# Tuning a nanobody against a peptidyl-prolyl cis-trans isomerase

The target was a peptidyl-prolyl cis-trans isomerase from Diacronema lutheri, possibly one domain of the full protein.

Target sequence: MGSSFKVEMLVQIDEATQVPLILEVHPEWAPRGAARFRELVEAGYYDGCRFHRVVPNFMAQVGICGDPTLYAQWSSKRIEDDEPEQTNARGTVTFATSGPNARTCQVFFNLADNAFLDSQGFAPFAVVLGGGMADVVERIYDGYGEGAPKGRGPEQGRIKAEGDAYLASFPRLSYIAHAKALAA

Starting nanobody, numbered sequentially along the chain: QVQLQESGGGLVQAGGSLRLSCAASGNTFSNYDMGWYRQAPGKERELVASILSEGNTYYADSVKGRFTISRDNAKNTVYLQMNSLKPEDTAVYYCAAIHILRSFYSSWTVDDYDYWGQGTQVTVSS

A model of the two together, with the target as the first chain:
């Protein structure tokens, strides 16, 4: 279990606006999630990933990349669950999952205090530093909202299968331009 | 395990209103996103409205402005207020529930919902 480290995400909010977001990753909170996140960042996996599911007053989700082959490679690599050591408070970052031991590559930013997720096995591994919630995360484009068919945003299955070709229909989506681990 | 029971359907003239209720029993209601779907004869089941566990709502274009979805977690009940009803709203209406964990990864089709009610008929005469 390593010490905490920082990740910089350059977030492209819209065509004109790119803003740096600093995360502090805490392996002691969720060692398996923190290690996978570092692996994904160092592989460049998040570069170009759109925030495809942004539900106001809930969370902003990212991590289905625009290359279906690359997504299939990472989404086949499940990690075992971490025990939640931190609450899903506003400003924390947590892996999305579809059940026990099913975390792979998607993460979400808590936009509100979502403590009800704690009992569901969602284990935060990072936190947004400084003013990043107001300066960046709350500015992520949320006009499409929840994904189809429940909402009007991109359908996750079509992102997985069609990637960038499908996402071209959602030109307003904010995305991660680049992510990197910062030197200690 | 969750069990869902719809009520409030019936026959109504065009322009009228109905309020559908869906009572949930069993597991914690607050851990589920809820939706109303409908199926007209010869058509596929389609989304009418959804309400997430945290309260956000979404509507099909065909019902937006006429229908309102709401939930009461204390009563384990979701409601669909249907105003300005049209003959094309005629269908069997189904209540559905999906666990919030599943919604993070699933493509949300009718096959992704964990629980469905038995349905209630709504008939709108011209």
């Amino acid at each position: 279990m390593g010490s905490s480290f920082k990740v910089e995400m350059l977030v492209q909010i819209d065509e004109a606006t790119q803003v740096p977001l600093i995360l502090e990753v805490h392996p002691e909170w969720a060692p398996r999630g923190a290690a996978r996140f570092r692996e994904l960042v160092e592989a460049g996996y998040y570069d170009g990933c759109r925030f495809h599911r942004v539900v106001p007053n809930f969370m902003a989700q990212v991590g289905i990349c625009g290359d279906p082959t690359l997504y299939a490679q990472w989404s086949s690599k499940r990690i075992e669950d971490d025990e939640p050591e931190q609450t899903n408070a506003r400003g924390t970052v947590t892996f999305a999952t579809s059940g026990p031991n099913a975390r792979t590559c998607q993460v979400f930013f808590n936009l509100a205090d979502n403590a009800f997720l704690d009992s569901q096995g969602f284990a935060p591994f990072a936190v947004v530093l400084g003013g990043g919630m107001a300066d960046v995360v709350e500015r992520i484009y949320d006009g499409y909202g929840e994904g189809a068919p429940k909402g009007r945003g991109p359908e996750q299955g079509r992102i997985k299968a069609e990637g960038d070709a499908y996402l071209a229909s959602f030109p307003r989506l904010s995305y991660i331009a680049h992510a990197k681990a910062l030197a200690a | 395990q969750v069990q869902l029971q719809e009520s409030g359907g019936g026959l109504v003239q065009a322009g009228g209103s109905l309020r559908l209720s869906c009572a949930a029993s069993g597991n914690t209601f607050s851990n589920y996103d809820m939706g109303w779907y409908r199926q007209a004869p010869g058509k596929e089941r389609e989304l009418v409205a959804s309400i997430l566990s945290e309260g956000n709502t979404y509507y099909a274009d065909s019902v937006k402005g006429r229908f309102t979805i709401s939930r009461d977690n204390a009563k384990n009940t979701v409601y669909l207020q249907m105003n300005s009803l049209k003959p094309e709203d005629t269908a069997v209406y189904y209540c559905a529930a999906i666990h919030i964990l599943r919604s993070f990864y699933s493509s949300w089709t009718v096959d992704d919902y964990d629980y469905w009610g038995q349905g209630t008929q709504v008939t709108v005469s011209s």

All structures and outcomes here were predicted rather than measured, and real binding may differ.

## Variant 1

The binder's His99 was changed to Asn and Tyr105 to Phe, both in CDR3. His99 had hydrogen-bonded to target Gln120, while Tyr105 lay against target Ala96, Thr97, Ser98 and Gln106 and hydrogen-bonded to the Ala96 backbone and Thr104.

The variant was a poorer predicted binder and could not be placed reliably on the target. Losing polar contacts may have hurt, but neither mutation could be singled out.

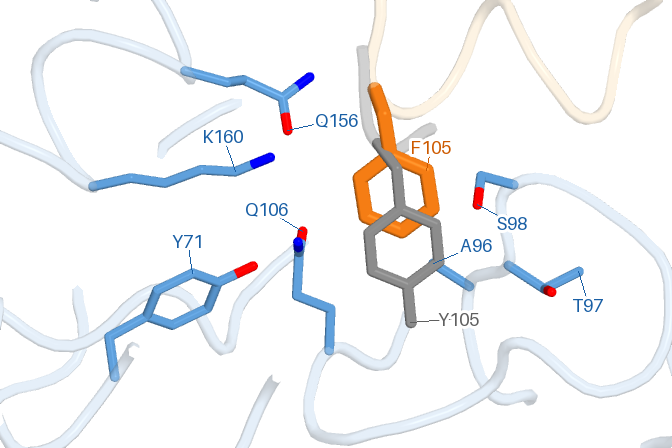
Tyr105 to Phe near target Ala96, Thr97, Ser98 and Gln106, with the old side chain gray, the new one orange and the target's residues blue. Dashes in these pictures mark polar contacts in a single prediction; a bond that most other predictions lack is treated as absent in the text.

## Variant 2

In CDR1, Asn31 to Arg replaced a residue that only grazed target Gln120.

Predicted binding was essentially unchanged, and Asn31 stayed. The longer arginine reached target Phe116, but small gains and losses elsewhere seem to have left no net benefit.

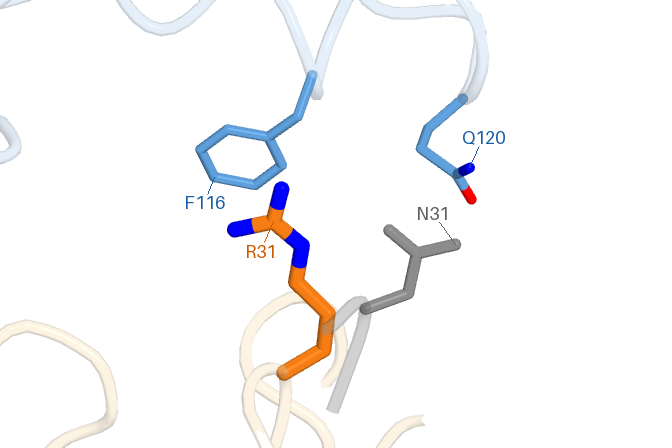
Asn31 to Arg beside target Phe116 and Gln120.

## Variant 3

Leu101 to Arg was paired with Tyr105 to Phe. The leucine had rested against target Gln120 and Phe122, and the tyrosine along target residues 96 to 98.

By the model, this variant was far less likely to bind, and no dependable pose emerged. A long, charged side chain may sit badly beside target Phe122, though the accompanying mutation left the cause uncertain.

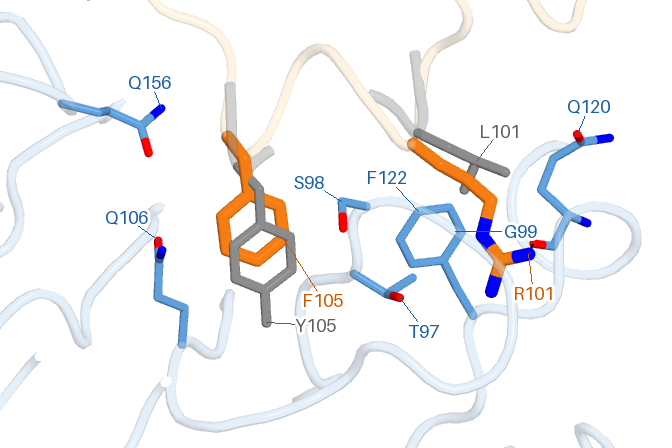
Leu101 to Arg and Tyr105 to Phe near target Thr97, Ser98, Gln120 and Phe122.

## Variant 4

Trp108 to Gly removed a large CDR3 side chain that had lain across target Ala148, Pro149 and Lys150.

The mutation was predicted to stabilize the complex greatly, and this became the working design. Glycine hardly touched the target, but binder Leu47 now met target Pro149, Ile100 met target Gln120, and Phe104 met target Phe58. The gain came despite the loss of binder Asp33's salt bridge and Ser50's hydrogen bond to target Lys150. The indole had probably crowded this loop, or glycine's flexibility let CDR3 settle better.

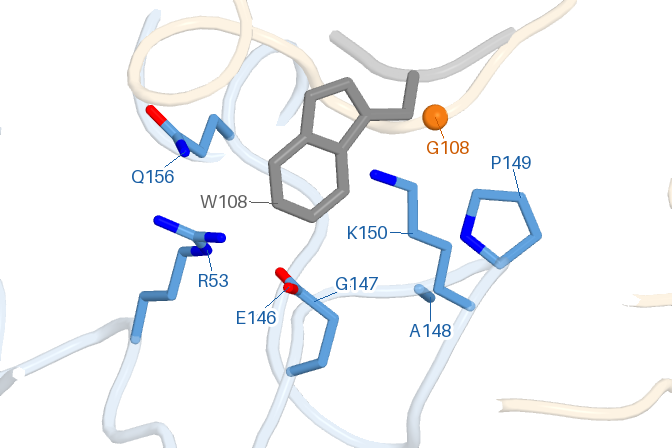
Trp108 to Gly beside target Ala148, Pro149 and Lys150.

## Variant 5

Gly55 to Arg, in CDR2, was combined with Tyr105 to Phe. The glycine had no consistent target contact; the tyrosine touched target residues 96 to 98 and Gln106 and hydrogen-bonded to Thr104.

The pair was computed to be unfavorable and was dropped. Arg55 hydrogen-bonded to the backbone of target Asp113, and binder Asp33 and Ser50 regained target Lys150. However, Phe105 kept only residues 96 to 98, and binder His99 lost its bond to target Gln120. The polar losses may have outweighed the gains.

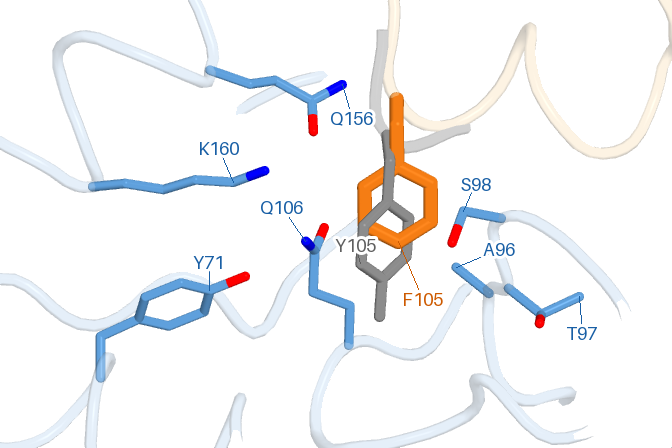
Tyr105 to Phe among target Ala96, Thr97, Ser98 and Gln106.

## Variant 6

Gly55 to Arg was next paired with Leu101 to Pro. In the working design, Gly55 made no lasting contact, and Leu101 touched target Thr97, Gly99 and Phe122.

The result was a better predicted binder, and both mutations were carried forward. Pro101 fitted against target Thr97, Ser98 and Phe122, while Arg55 found no regular partner. Binder Asp33 and Ser50 again engaged target Lys150, Leu52 reached target Phe58, and His99 lost its hydrogen bond. Variant 5 had shown these same shifts, so they could not alone explain the gain. Proline may have stiffened CDR3 in a useful shape, although it was never tested alone.

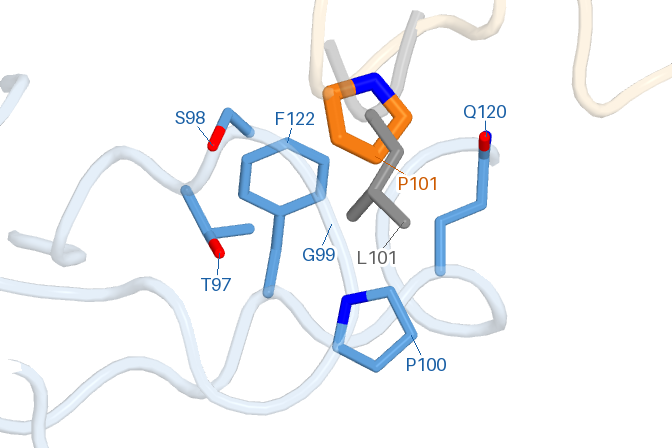
Leu101 to Pro near target Thr97, Ser98 and Phe122.

## Variant 7

Leu52 to Phe enlarged a CDR2 residue that contacted two target aromatics, Phe58 and Phe116.

This was predicted to destabilize the complex, so the leucine stayed. The new ring kept target Phe58 but lost Phe116, and binder Ser50, Ile100 and Ser107 each gave up a contact. A rigid ring was probably too bulky here.

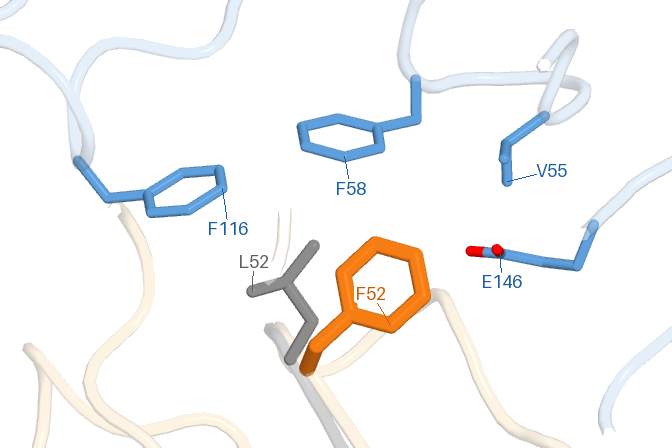
Leu52 to Phe beside target Phe58 and Phe116.

## Variant 8

Two binder hydroxyls were removed, by Tyr58 to Phe and Ser107 to Ala. The tyrosine had leaned on target Lys150 and hydrogen-bonded to the Pro149 backbone. The serine had touched target Gly147 and bonded to the Ala148 backbone.

The variant was about as likely to bind as the working design, by the model, and was not adopted. Binder Phe58 still lay against the lysine, while Ala107 only brushed the loop. Neither hydrogen bond appeared to be worth much, perhaps because water could satisfy the same groups.

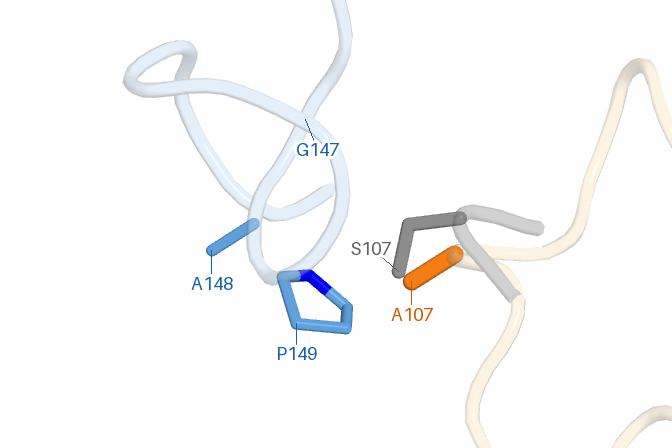
Ser107 to Ala next to target Gly147, Ala148 and Pro149.

## Variant 9

Leu52 to Ile was combined with Tyr105 to Phe. Leu52 contacted target Phe58 and Phe116, and Tyr105 by now lay on target residues 96 to 98 without hydrogen bonds.

The combination was computed to be favorable and became the working design. Both new residues kept their predecessors' partners, so the contacts did not explain the gain. Isoleucine may have fitted more snugly, or shedding an unpaired hydroxyl may have helped. Tyr105 had still made hydrogen bonds when the earlier variants with Phe105 fared badly, which could account for the difference.

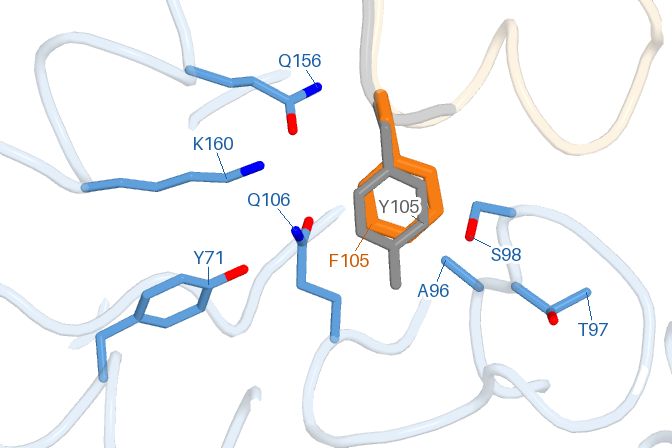
Tyr105 to Phe against target Ala96, Thr97 and Ser98.

## Variant 10

Pro101 to Tyr and Phe104 to Leu altered the middle of CDR3. The proline sat on target Thr97, Ser98 and Phe122. Phe104 occupied a pocket formed by target Phe58, Met59, Ala96, Phe108, Leu117 and Phe122, its backbone hydrogen-bonded to Gln61 and Gln156.

This was a much poorer predicted binder and was discarded. Tyr101 added contacts with target Gly99 and the Gln120 backbone, but Leu104 kept only Phe58 and Phe122 of the pocket, and its backbone bonded to target Arg53 instead. An underfilled pocket was the likeliest cause, though losing the proline may have contributed.

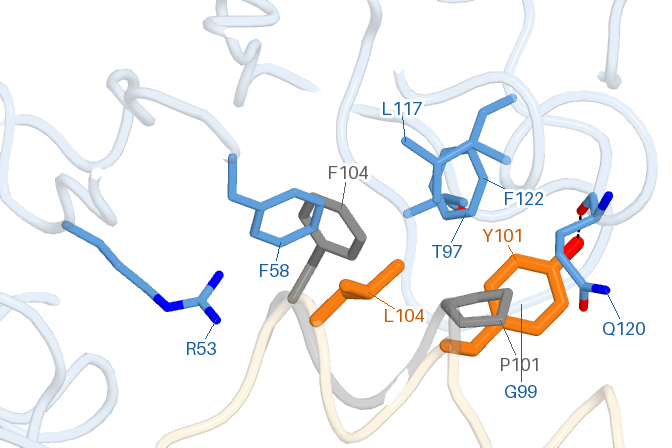
Pro101 to Tyr and Phe104 to Leu near target Arg53, Phe58, Leu117 and Phe122.

## Variant 11

Arg102 to Tyr came with Gly108 to Gln. Both original residues were at the margin, Arg102 skimming target Thr97 and Ser98, and Gly108 skimming target Pro149.

The pair was predicted to destabilize the complex severely, yielding no trustworthy pose, and was not kept. Restoring a side chain at 108 may have undone the benefit of glycine, but Tyr102 could also have been responsible.

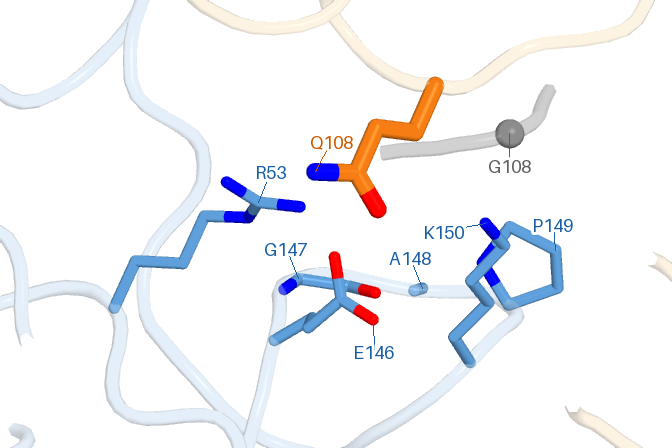
Gly108 to Gln, overlaid on the working design's pose, near target Ala148, Pro149 and Lys150.

## Variant 12

Asp33 to Gln, in CDR1, accompanied Thr109 to Ser, in CDR3. The aspartate formed a salt bridge with target Lys150, whereas the threonine lightly touched target Ala148 and Pro149.

By the model, the variant was less likely to bind, and it was set aside. Gln33 scarcely reached the lysine, and Ser109 remained peripheral. The lost charge pair was the more plausible cause.

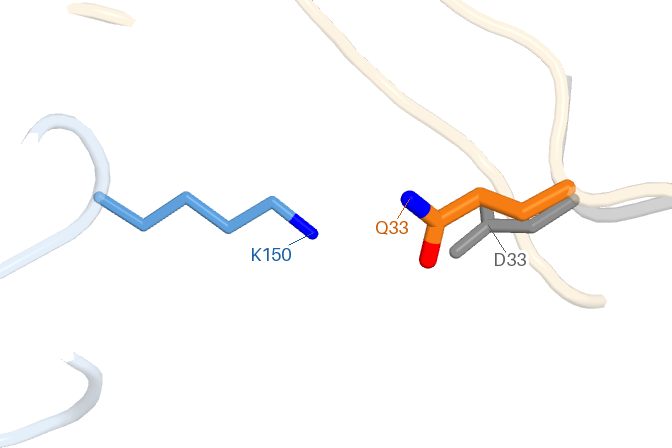
Asp33 to Gln beside target Lys150.

## Variant 13

The binder's Tyr58 to Ala cut back the ring that lay against target Lys150.

The mutation was computed to be unfavorable, and the tyrosine was retained. Alanine made little contact with the lysine. Binder Thr109 gained target Pro149, but Leu47 lost it, Ser50 lost its bond to Lys150, and Ile52 left target Phe116. The ring had probably supported the lysine's hydrocarbon stem and helped hold CDR2 in place.

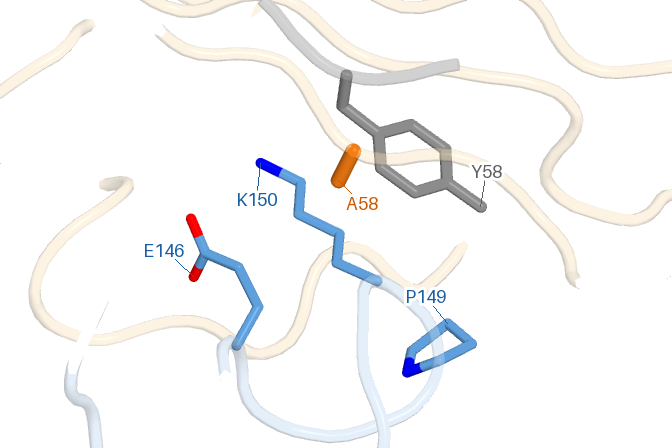
Binder Tyr58 to Ala near target Glu146, Pro149 and Lys150.

## Variant 14

Pro101 to His was paired with Phe105 to Glu. Both original residues touched target Thr97 and Ser98, with the proline also meeting target Phe122 and the phenylalanine target Ala96.

A far poorer predicted binder resulted, and neither mutation was kept. His101 shifted toward target Gly99 and Pro100, Glu105 traded target Ala96 for Gln106, and binder Leu47, Asn56 and Ser107 lost contacts. Placing a carboxylate on this uncharged stretch was probably costly, as freeing the proline's backbone may have been.

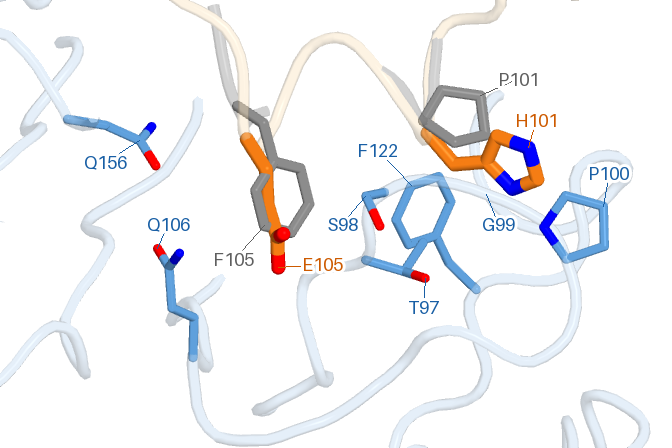
Pro101 to His and Phe105 to Glu near target Thr97, Ser98, Gln106 and Phe122.

## Variant 15

Asn56 to Ser, in CDR2, was combined with Arg102 to Trp. The asparagine hydrogen-bonded to the backbone of target Asn57 and lay on target Phe58; the arginine only grazed target Thr97 and Ser98.

The changes were computed to be strongly unfavorable and were dropped. Ser56 lost the hydrogen bond and any close fit. Trp102 reached target Ser98, but binder Ile52, Ile100 and Pro101 each lost a contact. Serine may have been too short, or tryptophan may have displaced CDR3.

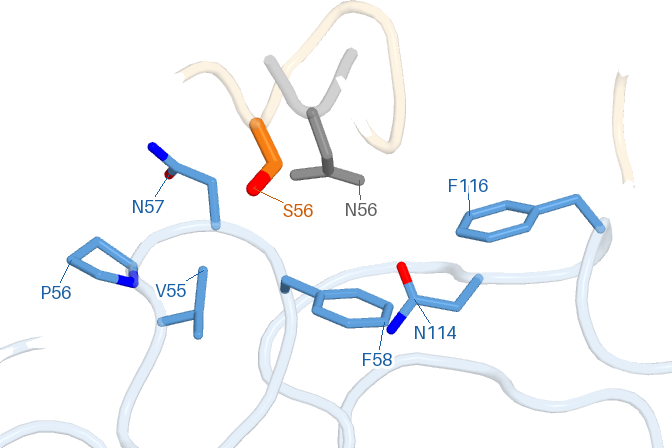
Asn56 to Ser beside target Pro56, Asn57 and Phe58.

## Variant 16

The binder's Tyr58 to Val put a small branched side chain where the ring had rested on target Lys150.

The effect was computed to be about neutral, and the working design stood. Valine kept the lysine contact, while binder Thr109 replaced Leu47 against target Pro149. Together with the phenylalanine and alanine results, this suggested that the position needed some nonpolar bulk, but not necessarily a ring.

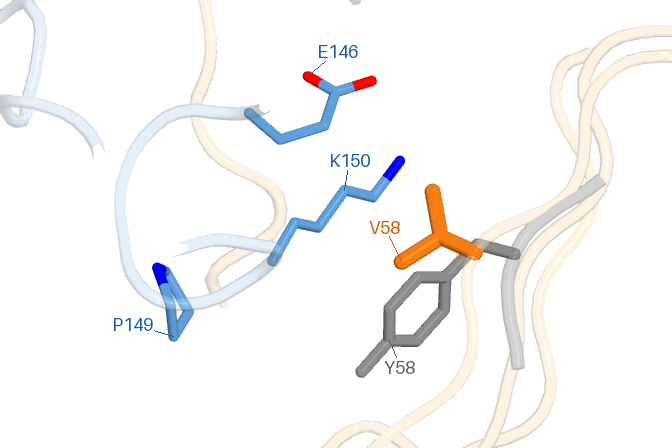
Binder Tyr58 to Val near target Pro149 and Lys150.

## The final design

The best design was variant 9, carrying Leu52 to Ile, Gly55 to Arg, Leu101 to Pro, Tyr105 to Phe and Trp108 to Gly. It was a far better predicted binder than the starting nanobody, with a confidently modelled interface.

Final sequence: QVQLQESGGGLVQAGGSLRLSCAASGNTFSNYDMGWYRQAPGKERELVASIISERNTYYADSVKGRFTISRDNAKNTVYLQMNSLKPEDTAVYYCAAIHIPRSFFSSGTVDDYDYWGQGTQVTVSS

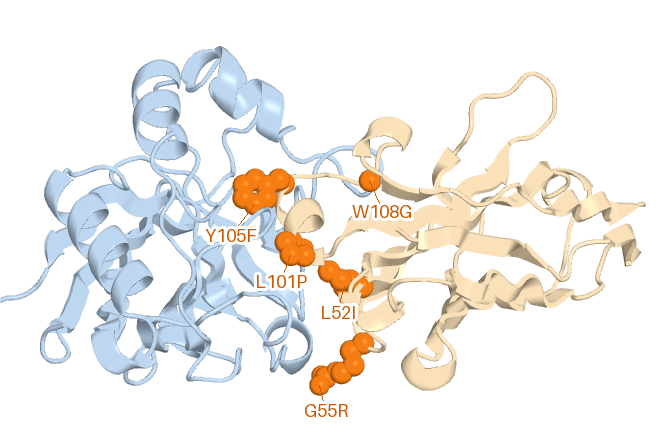
The whole final complex, with the target pale blue, the binder pale orange and the side chains that differ from the start as orange spheres.

## What this target wants

The predictions favored an aromatic anchor at binder position 104, filling the target's hydrophobic pocket around Phe58, Met59, Phe108 and Phe122. Beside it, they favored a compact Pro101 and an uncharged ring at 105 along target residues 96 to 98. In CDR2, the preferred arrangement was an aliphatic residue at 52 against target Phe58 and Phe116, with Asn56 reaching the target's Asn57 backbone.

Target Lys150 appeared best served by an acid at binder position 33, a hydrogen bond from Ser50, and a side chain at 58 with at least valine's nonpolar bulk. The clearest single gain came from glycine in place of tryptophan at binder position 108, where more contact had not meant better predicted binding.

The predictions disfavored phenylalanine at 52 and alanine at 58. Less certainly, since these came only in pairs, they argued against leucine at 104, large or charged residues at 101, aromatics at 102, an acid at 105 and a restored side chain at 108.